# Designing a minibinder for a SpoVG family protein

The target is a SpoVG family protein from Candidatus Saccharibacteria.

Target sequence: MTVSEVNITPVKPTDGLVAFANCVIDGQLYVGSLGVHQLLNGTGYRITYPTKRIGSRQLNYFHPVTKEAGKLIEQAVVAKCIELFERSDEQYDRHSKTTHTRT

Starting binder: QSEEEKVRSKLSSKNWGRLSNFVNYKRRKYRGAKGLSISLVYDFVQDIVIVILTADGQEKIYLIDPDAPIDSFFDQ

Structure prediction before any mutation:
Amino acid sequence: MTVSEVNITPVKPTDGLVAFANCVIDGQLYVGSLGVHQLLNGTGYRITYPTKRIGSRQLNYFHPVTKEAGKLIEQAVVAKCIELFERSDEQYDRHSKTTHTRT
Amino acid sequence: QSEEEKVRSKLSSKNWGRLSNFVNYKRRKYRGAKGLSISLVYDFVQDIVIVILTADGQEKIYLIDPDAPIDSFFDQ
């Protein structure tokens, strides 16, 4: 399984949510509205799959059915988040050039 | 095995107690909200605990490392 075209859309941090993500599976299936969260009591990023409440139930619109698929999606999304957020911090710390343009 | 039992099995007794206190605090904070629901889910892919709170048509999701001290997230 191949995960490609990973896009990260940062948001104002709220309750650990820092971004939404989308990507393409096997060059054929677009999946979107993945939540990107920081752990409340740890470091790093984790993802959530979009859900809908139907009556008393919380149902996923979609989700991986194998651990391997889930790990590939998580790894691709988290790697892009680290690249985007930590690279910006390095540029910011180095020269203070992006303090007014980063969200 | 229920999702709550799965979550409990991944936590120390101390961390389970702390998580339970967090859930009880949120239930009190949102007392009277329309459609209040708090669910615990264990994500075996990422090895995290997911707390899903639904209240007044809004969803809040909290992700928790089951192996780290839970005391610190009440300060967030």
């Amino acid at each position: 399984m191949t995960v490609s075209e990973v896009n990260i859309t940062p948001v104002k941090p709220t309750d650990g949510l820092v971004a939404f993500a989308n990507c393409v599976i096997d060059g054929q299936l677009y999946v979107g509205s993945l939540g990107v969260h920081q752990l409340l009591n740890g470091t790093g990023y984790r993802i959530t799959y979009p859900t809908k409440r139907i009556g008393s139930r919380q149902l996923n619109y979609f989700h991986p059915v194998t651990k391997e698929a889930g790990k590939l999606i998580e790894q691709a999304v988290v790697a892009k988040c680290i690249e985007l957020f930590e690279r910006s911090d390095e540029q910011y710390d180095r020269h203070s050039k992006t303090t007014h343009t980063r969200t | 095995q229920s999702e709550e039992e799965k979550v409990r099995s991944k936590l120390s007794s101390k961390n389970w107690g702390r998580l339970s206190n967090f859930v009880n605090y949120k239930r009190r904070k949102y007392r009277g909200a329309k459609g209040l629901s708090i669910s615990l889910v264990y994500d075996f892919v990422q090895d995290i605990v997911i707390v899903i709170l639904t209240a007044d048509g809004q969803e809040k999701i909290y992700l928790i490392d089951p192996d780290a001290p839970i005391d610190s997230f009440f300060d967030q």

All structures here were modeled, so every effect on binding is a prediction rather than a measurement.

## Around the target's Leu40

The first step made two swaps in the binder, Asp65His and Phe73Leu. Asp65 had formed a backbone hydrogen bond to target Asn41, and Phe73 had rested on target Leu40. The pair was expected to reduce affinity sharply. No reliable binding pose emerged, so neither swap could be singled out.

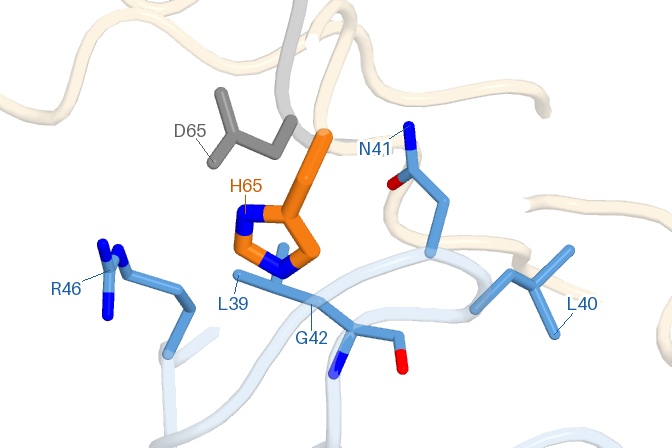
Asp65His overlaid on the earlier pose near target Leu39, Asn41 and Arg46, with the old side chain gray, the new one orange and target residues blue. Only one of the repeated predictions is pictured each time, with dashes for its possible hydrogen bonds; only those that persist from model to model count as bonds in the text.

Step 2 combined Phe22Arg with Phe73Leu, replacing two rings that lay against target Leu40. Affinity was expected to fall, and the binder's placement was again uncertain. A charged arginine is plausibly a poor partner for that leucine.

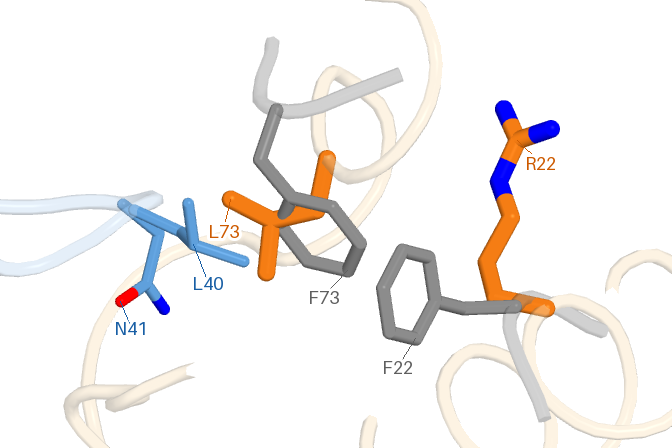
Phe22Arg and Phe73Leu beside target Leu40 and Asn41.

Tyr62Gln and Leu63Gln came next, in the binder's third strand. Tyr62 had touched target Asp15 and Leu40, while Leu63 had packed against target His37, Arg46 and Thr48 and shared a backbone hydrogen bond with Leu40. A large loss of affinity was expected. The complex could not be modeled convincingly, perhaps because polar glutamines cannot replace that nonpolar packing.

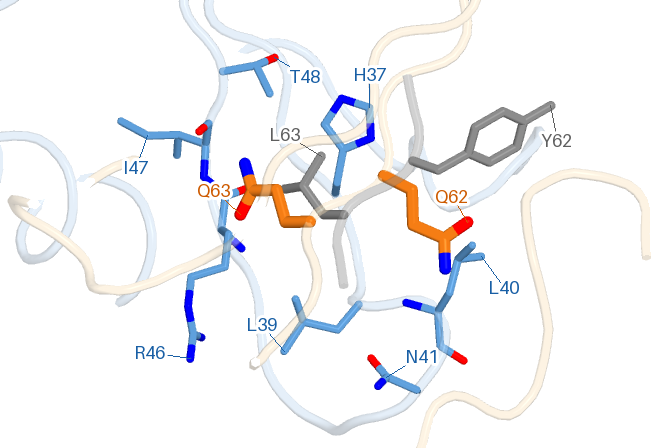
Tyr62Gln and Leu63Gln overlaid on the earlier pose, with target His37, Leu40, Arg46 and Thr48.

Step 4 tried Ile61Thr and Phe73Val, at residues touching target His37 and Leu40, respectively. Affinity was expected to stay about the same, and the starting design remained the incumbent, the best so far. Threonine still met His37, but valine had no steady contact, suggesting that the Phe73 ring was dispensable here.

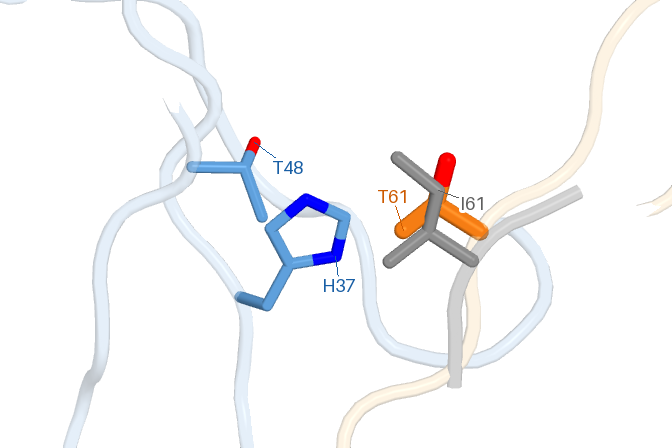
Ile61Thr beside target His37 and Thr48.

## The binder's third strand and the loop beyond

Step 5 brought Ile61Leu, Ile64Val, Ala68Leu and Ile70Leu. Ile61 had touched target His37 and Ile64 target Leu40; Ala68 had bonded to target Asn41 through the backbone, and Ile70 had only grazed it. The set was expected to enhance affinity greatly, and this design became the incumbent.

Leu61 now reached target Thr48 as well as His37, Val64 stayed on Leu40, and both loop leucines packed against Asn41. Elsewhere, binder Val45 gained contact with target Pro64, and binder Ser37 lost its bond to target Arg53. Fuller nonpolar packing probably helped, though no single swap could take the credit.

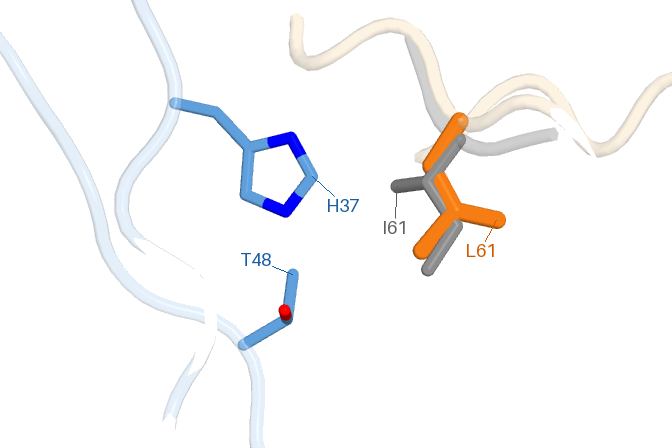
Ile61Leu with target His37 and Thr48.

In step 6, Tyr30Asp changed a helix residue with no lasting target contact, and Phe73Leu changed a neighbor of target Leu40. Together they were expected to reduce affinity. Leu73 still touched Leu40 and Asp30 made no steady contact, leaving the loss unexplained by the interface.

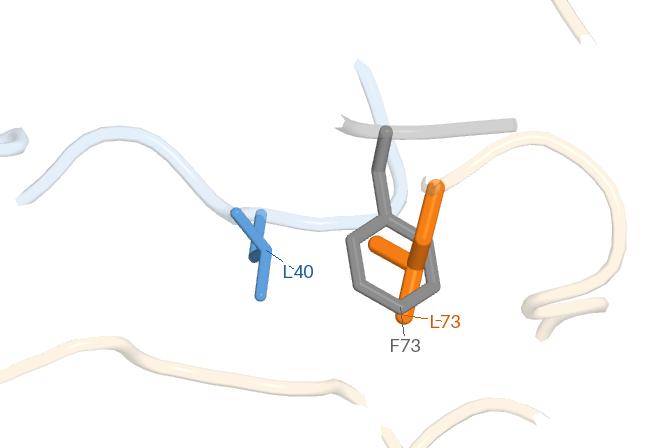
Phe73Leu against target Leu40.

Step 7 tried Leu61Ile, Leu63Phe, Pro69Gly and Leu70His. Leu61 and Leu63 had both packed on target His37 and Thr48, while Pro69 had brushed target Asn41 and Leu70 had leaned on it. Affinity was expected to drop steeply. The binder found no convincing position; a ring may fit poorly at 63, and glycine may have loosened the loop.

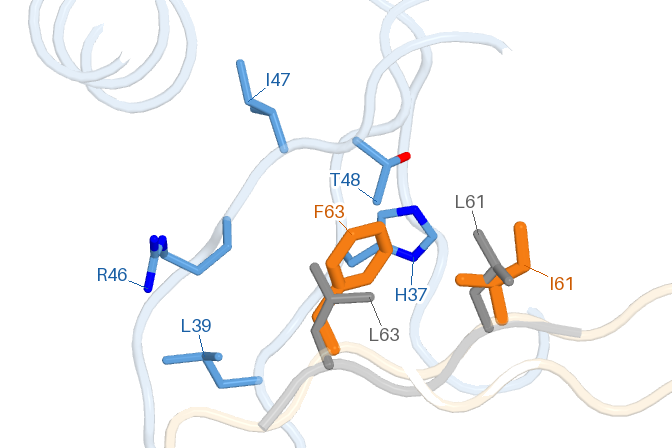
Leu61Ile and Leu63Phe overlaid on the earlier pose near target His37, Arg46 and Thr48.

Glu59Arg and Leu61Met made up step 8. Glu59 had hydrogen-bonded to target Gln58, and Leu61 had covered target His37 and Thr48. The swaps were expected to reduce affinity. Arg59 bonded to target Thr51 instead, Met61 kept only Thr48, and binder Gln46 lost several contacts. Placing a positive charge near target Arg53 may have contributed.

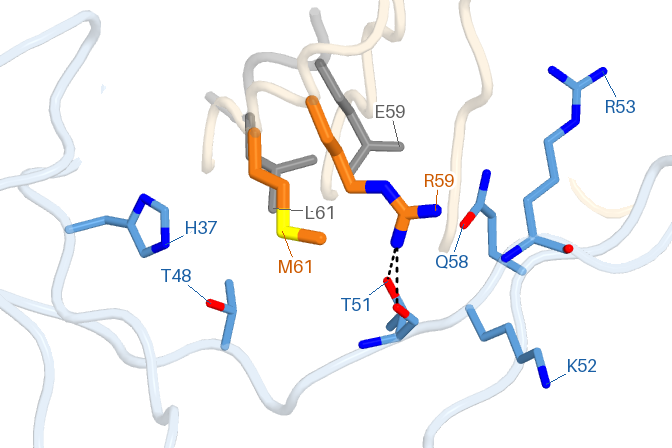
Glu59Arg and Leu61Met with target His37, Thr48, Thr51, Arg53 and Gln58.

## Near the target's Arg46, Asp15 and Pro64

Step 9 combined Phe44Leu, Glu59Ile, Asp65Glu and Gln76Glu. Phe44 had skimmed target Lys67, Glu59 had bonded to target Gln58, and Gln76 had no regular partner. In the incumbent, Asp65 touched target Leu39, bonded to Asn41 and formed a salt bridge with Arg46. This combination was expected to reduce affinity severely. With no trustworthy pose, the cause was unclear, although glutamate's extra length might misplace the charge at 65.

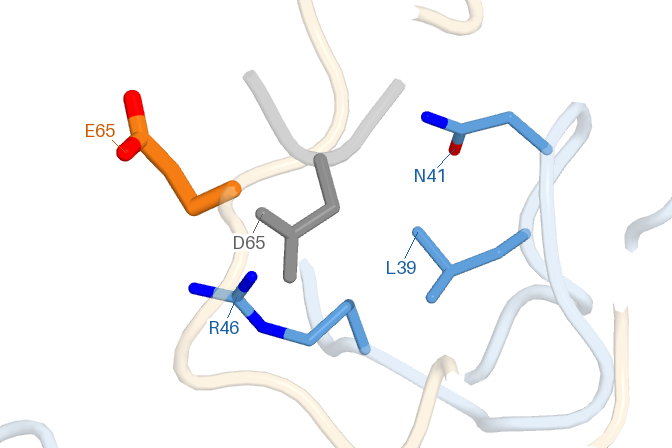
Asp65Glu overlaid on the earlier pose beside target Leu39, Asn41 and Arg46.

Step 10 introduced Val45Ile, Glu59Gly, Leu63Arg and Phe73Leu. The old residues had met target Pro64, Gln58, the His37–Arg46–Thr48 patch and Leu40, respectively. Much lower affinity was expected, and the docking was unresolved. One likely problem was arginine at 63, which would bring a positive charge close to the target's own Arg46.

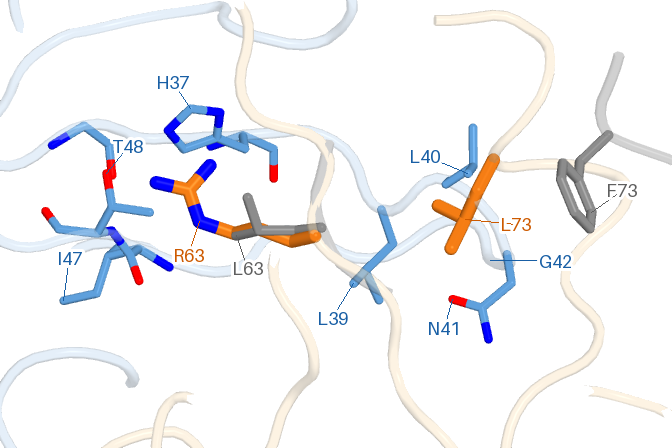
Leu63Arg and Phe73Leu overlaid on the earlier pose near target His37, Leu40 and Thr48.

Next came Gln46Arg, Lys60Arg, Leu63Ala and Phe73Lys. Binder Gln46 had contacted target Arg46, Tyr49 and Glu74, and Lys60 had formed a salt bridge with target Asp15. Leu63 had sat on its usual patch, and Phe73 on target Leu40. These swaps were expected to reduce affinity heavily. No dependable pose was found. Alanine may have left a gap at 63, though the other changes could also have mattered.

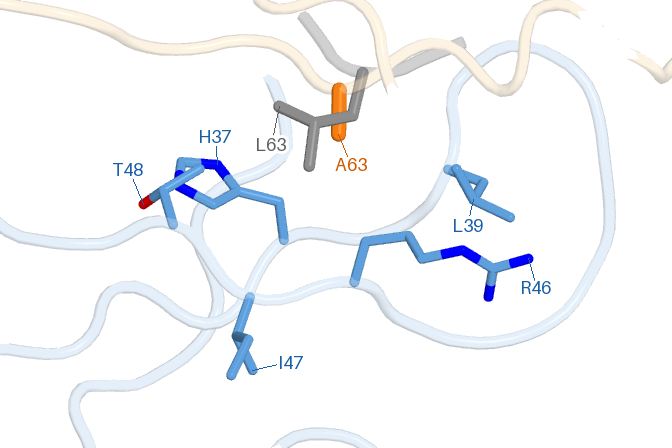
Leu63Ala with target His37, Arg46 and Thr48.

Step 12 paired Val45Ile with Lys60Arg, at the residues facing target Pro64 and Asp15. The pair was expected to enhance affinity, and both swaps entered the incumbent. Ile45 stretched across target Pro64, Val65 and Thr66, while Arg60 kept the salt bridge and also packed against Asp15. Each apparently preserved the old chemistry while covering more surface. Both had appeared in poorer designs, which shows how accompanying changes can hide a useful swap.

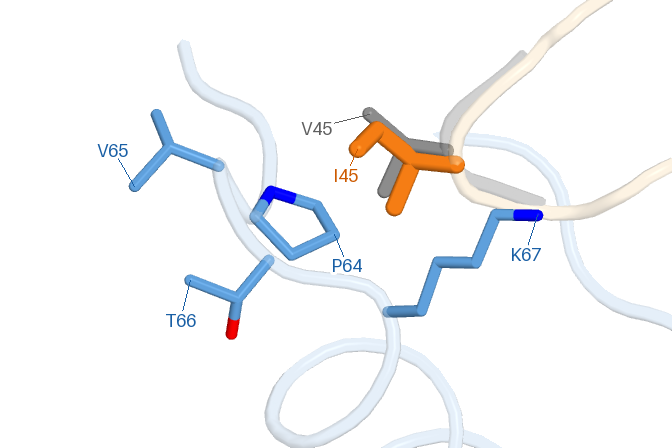
Val45Ile beside target Pro64, Val65 and Thr66.

Step 13 tested Val41Lys and Ile48Leu. Binder Val41 had no stable target contact, and Ile48 had lain against target Arg46. Affinity was expected to rise, so both were carried forward. Lys41 found no steady partner, and Leu48 still met Arg46. Binder Leu68 packed on target Asn41, while Leu61 slipped off target His37. These shifts did not clearly explain the gain.

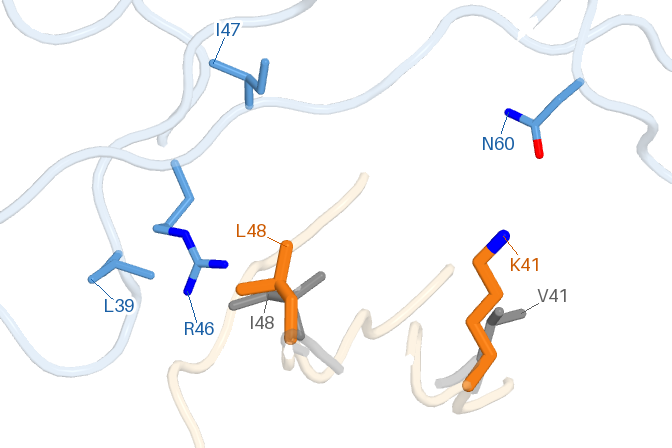
Val41Lys and Ile48Leu with target Leu39, Arg46, Ile47 and Asn60.

## The loop facing the target's Asn41

Step 14 made Leu68Phe and Phe73Leu. Leu68 had both packed on target Asn41 and bonded to it through the backbone, whereas Phe73 by now only grazed target Leu40. The changes were expected to reduce affinity. Leu73 packed on Leu40, but Phe68 kept only the backbone bond. Binder Pro69 lost its bond to Asn41, and Leu70 came off Leu40, suggesting that the ring unsettled the loop.

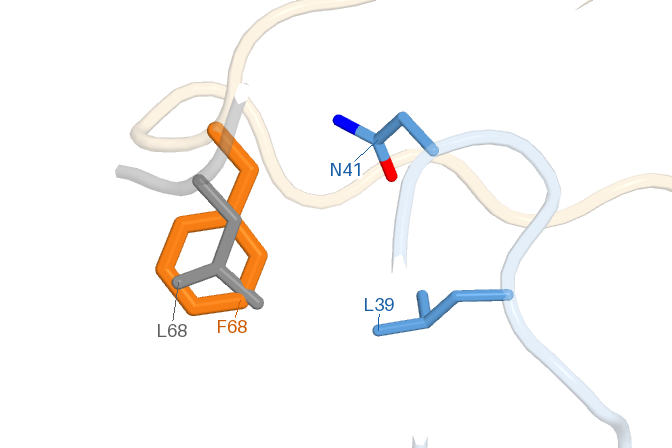
Leu68Phe near target Leu39 and Asn41.

Asp65Leu and Phe73Tyr followed, replacing the salt-bridge partner of target Arg46 and the ring at the edge of target Leu40. A major reduction in affinity was expected. Leu65 retained the contacts with target Leu39 and Asn41, and Tyr73 packed on Leu40, but the salt bridge was gone. That missing charge was a likely cause, although binder Gln46 and Leu68 also lost contacts.

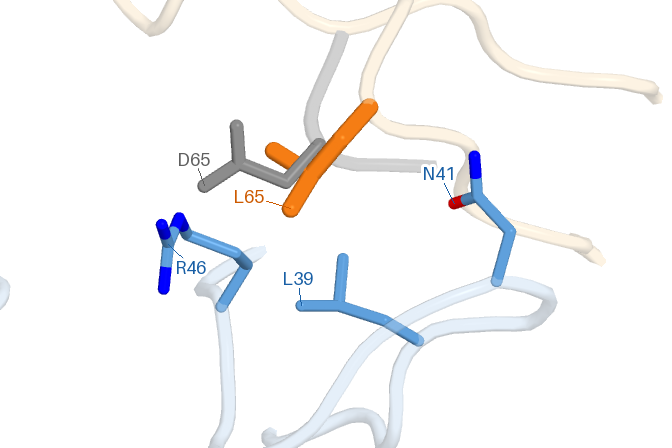
Asp65Leu with target Leu39, Asn41 and Arg46.

Step 16 combined Phe22Met, Asp47Ser, Leu68Ala and Pro69Thr. Phe22 had touched target Leu40, Asp47 had brushed target Arg46, and Leu68 and Pro69 had both bonded to target Asn41. The set was expected to reduce affinity substantially. Met22 stayed on Leu40 and Ser47 bonded to target Lys67, but Ala68 and Thr69 scarcely reached Asn41. The unchanged Asp65 also lost its salt bridge, hinting that the loop works as a unit.

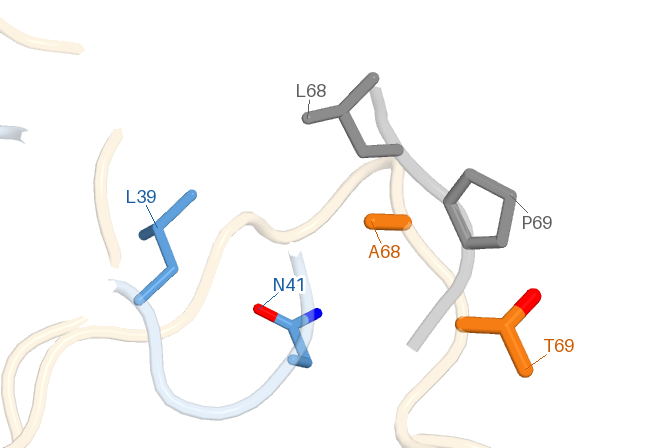
Leu68Ala and Pro69Thr beside target Leu39 and Asn41.

Step 17 tried Asp65Ala and Leu68Ala, at the residues that bridged to target Arg46 and packed on target Asn41. Affinity was expected to fall a long way. Both alanines kept their backbone bonds to Asn41, but the salt bridge, the packing at 68 and the bond from binder Pro69 disappeared. Backbone bonds alone seemed unable to make up for those side chains.

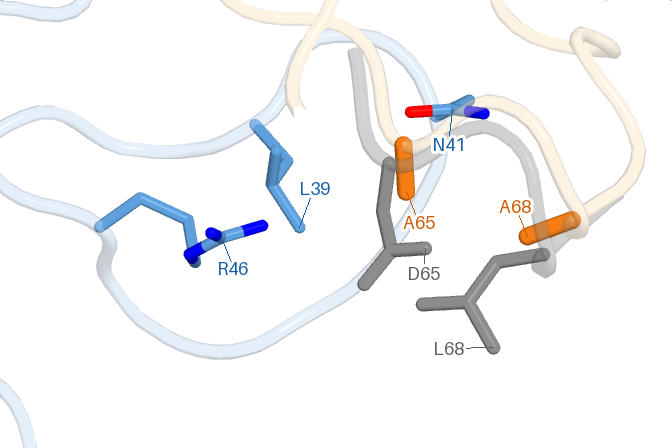
Asp65Ala and Leu68Ala with target Leu39, Asn41 and Arg46.

## The whole interface

The best design was the one from step 13, carrying Val41Lys, Val45Ile, Ile48Leu, Lys60Arg, Ile61Leu, Ile64Val, Ala68Leu and Ile70Leu. Its interface was modeled with confidence, and it was expected to have much higher affinity than the starting binder.

Final binder: QSEEEKVRSKLSSKNWGRLSNFVNYKRRKYRGAKGLSISLKYDFIQDLVIVILTADGQERLYLVDPDLPLDSFFDQ

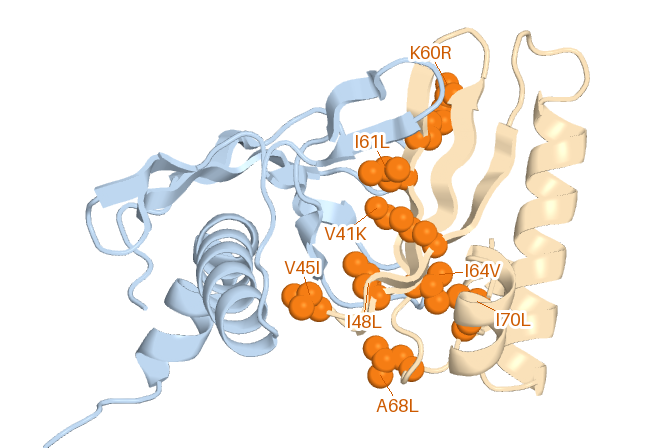
The final complex, with the target pale blue, the binder pale orange and side chains that differ from the start as orange spheres.

## What this target wants

The predictions favor a binder strand and loop laid along the target's His37–Asn41 stretch and neighboring Arg46 and Thr48. Binder Leu63 sits at the center, with Leu61 on target Thr48 and Leu48 on target Arg46. Binder Phe22, Val64 and Leu70 give target Leu40 nonpolar cover. In the loop, the models favor aspartate at 65 to pair with target Arg46, then leucine, proline and leucine at 68–70 against target Asn41.

Farther out, they favor binder Arg60 and Tyr62 beside target Asp15, Glu59 toward target Arg53 and Gln58, and Ile45 across target Pro64–Thr66.

They argue against replacing Leu63 or Asp65, shrinking Leu68 or making it aromatic, and putting a positive charge at 22 or 59. Changing Phe73 never brought a predicted gain. Because every swap was tested alongside others, these preferences for individual positions remain inferences.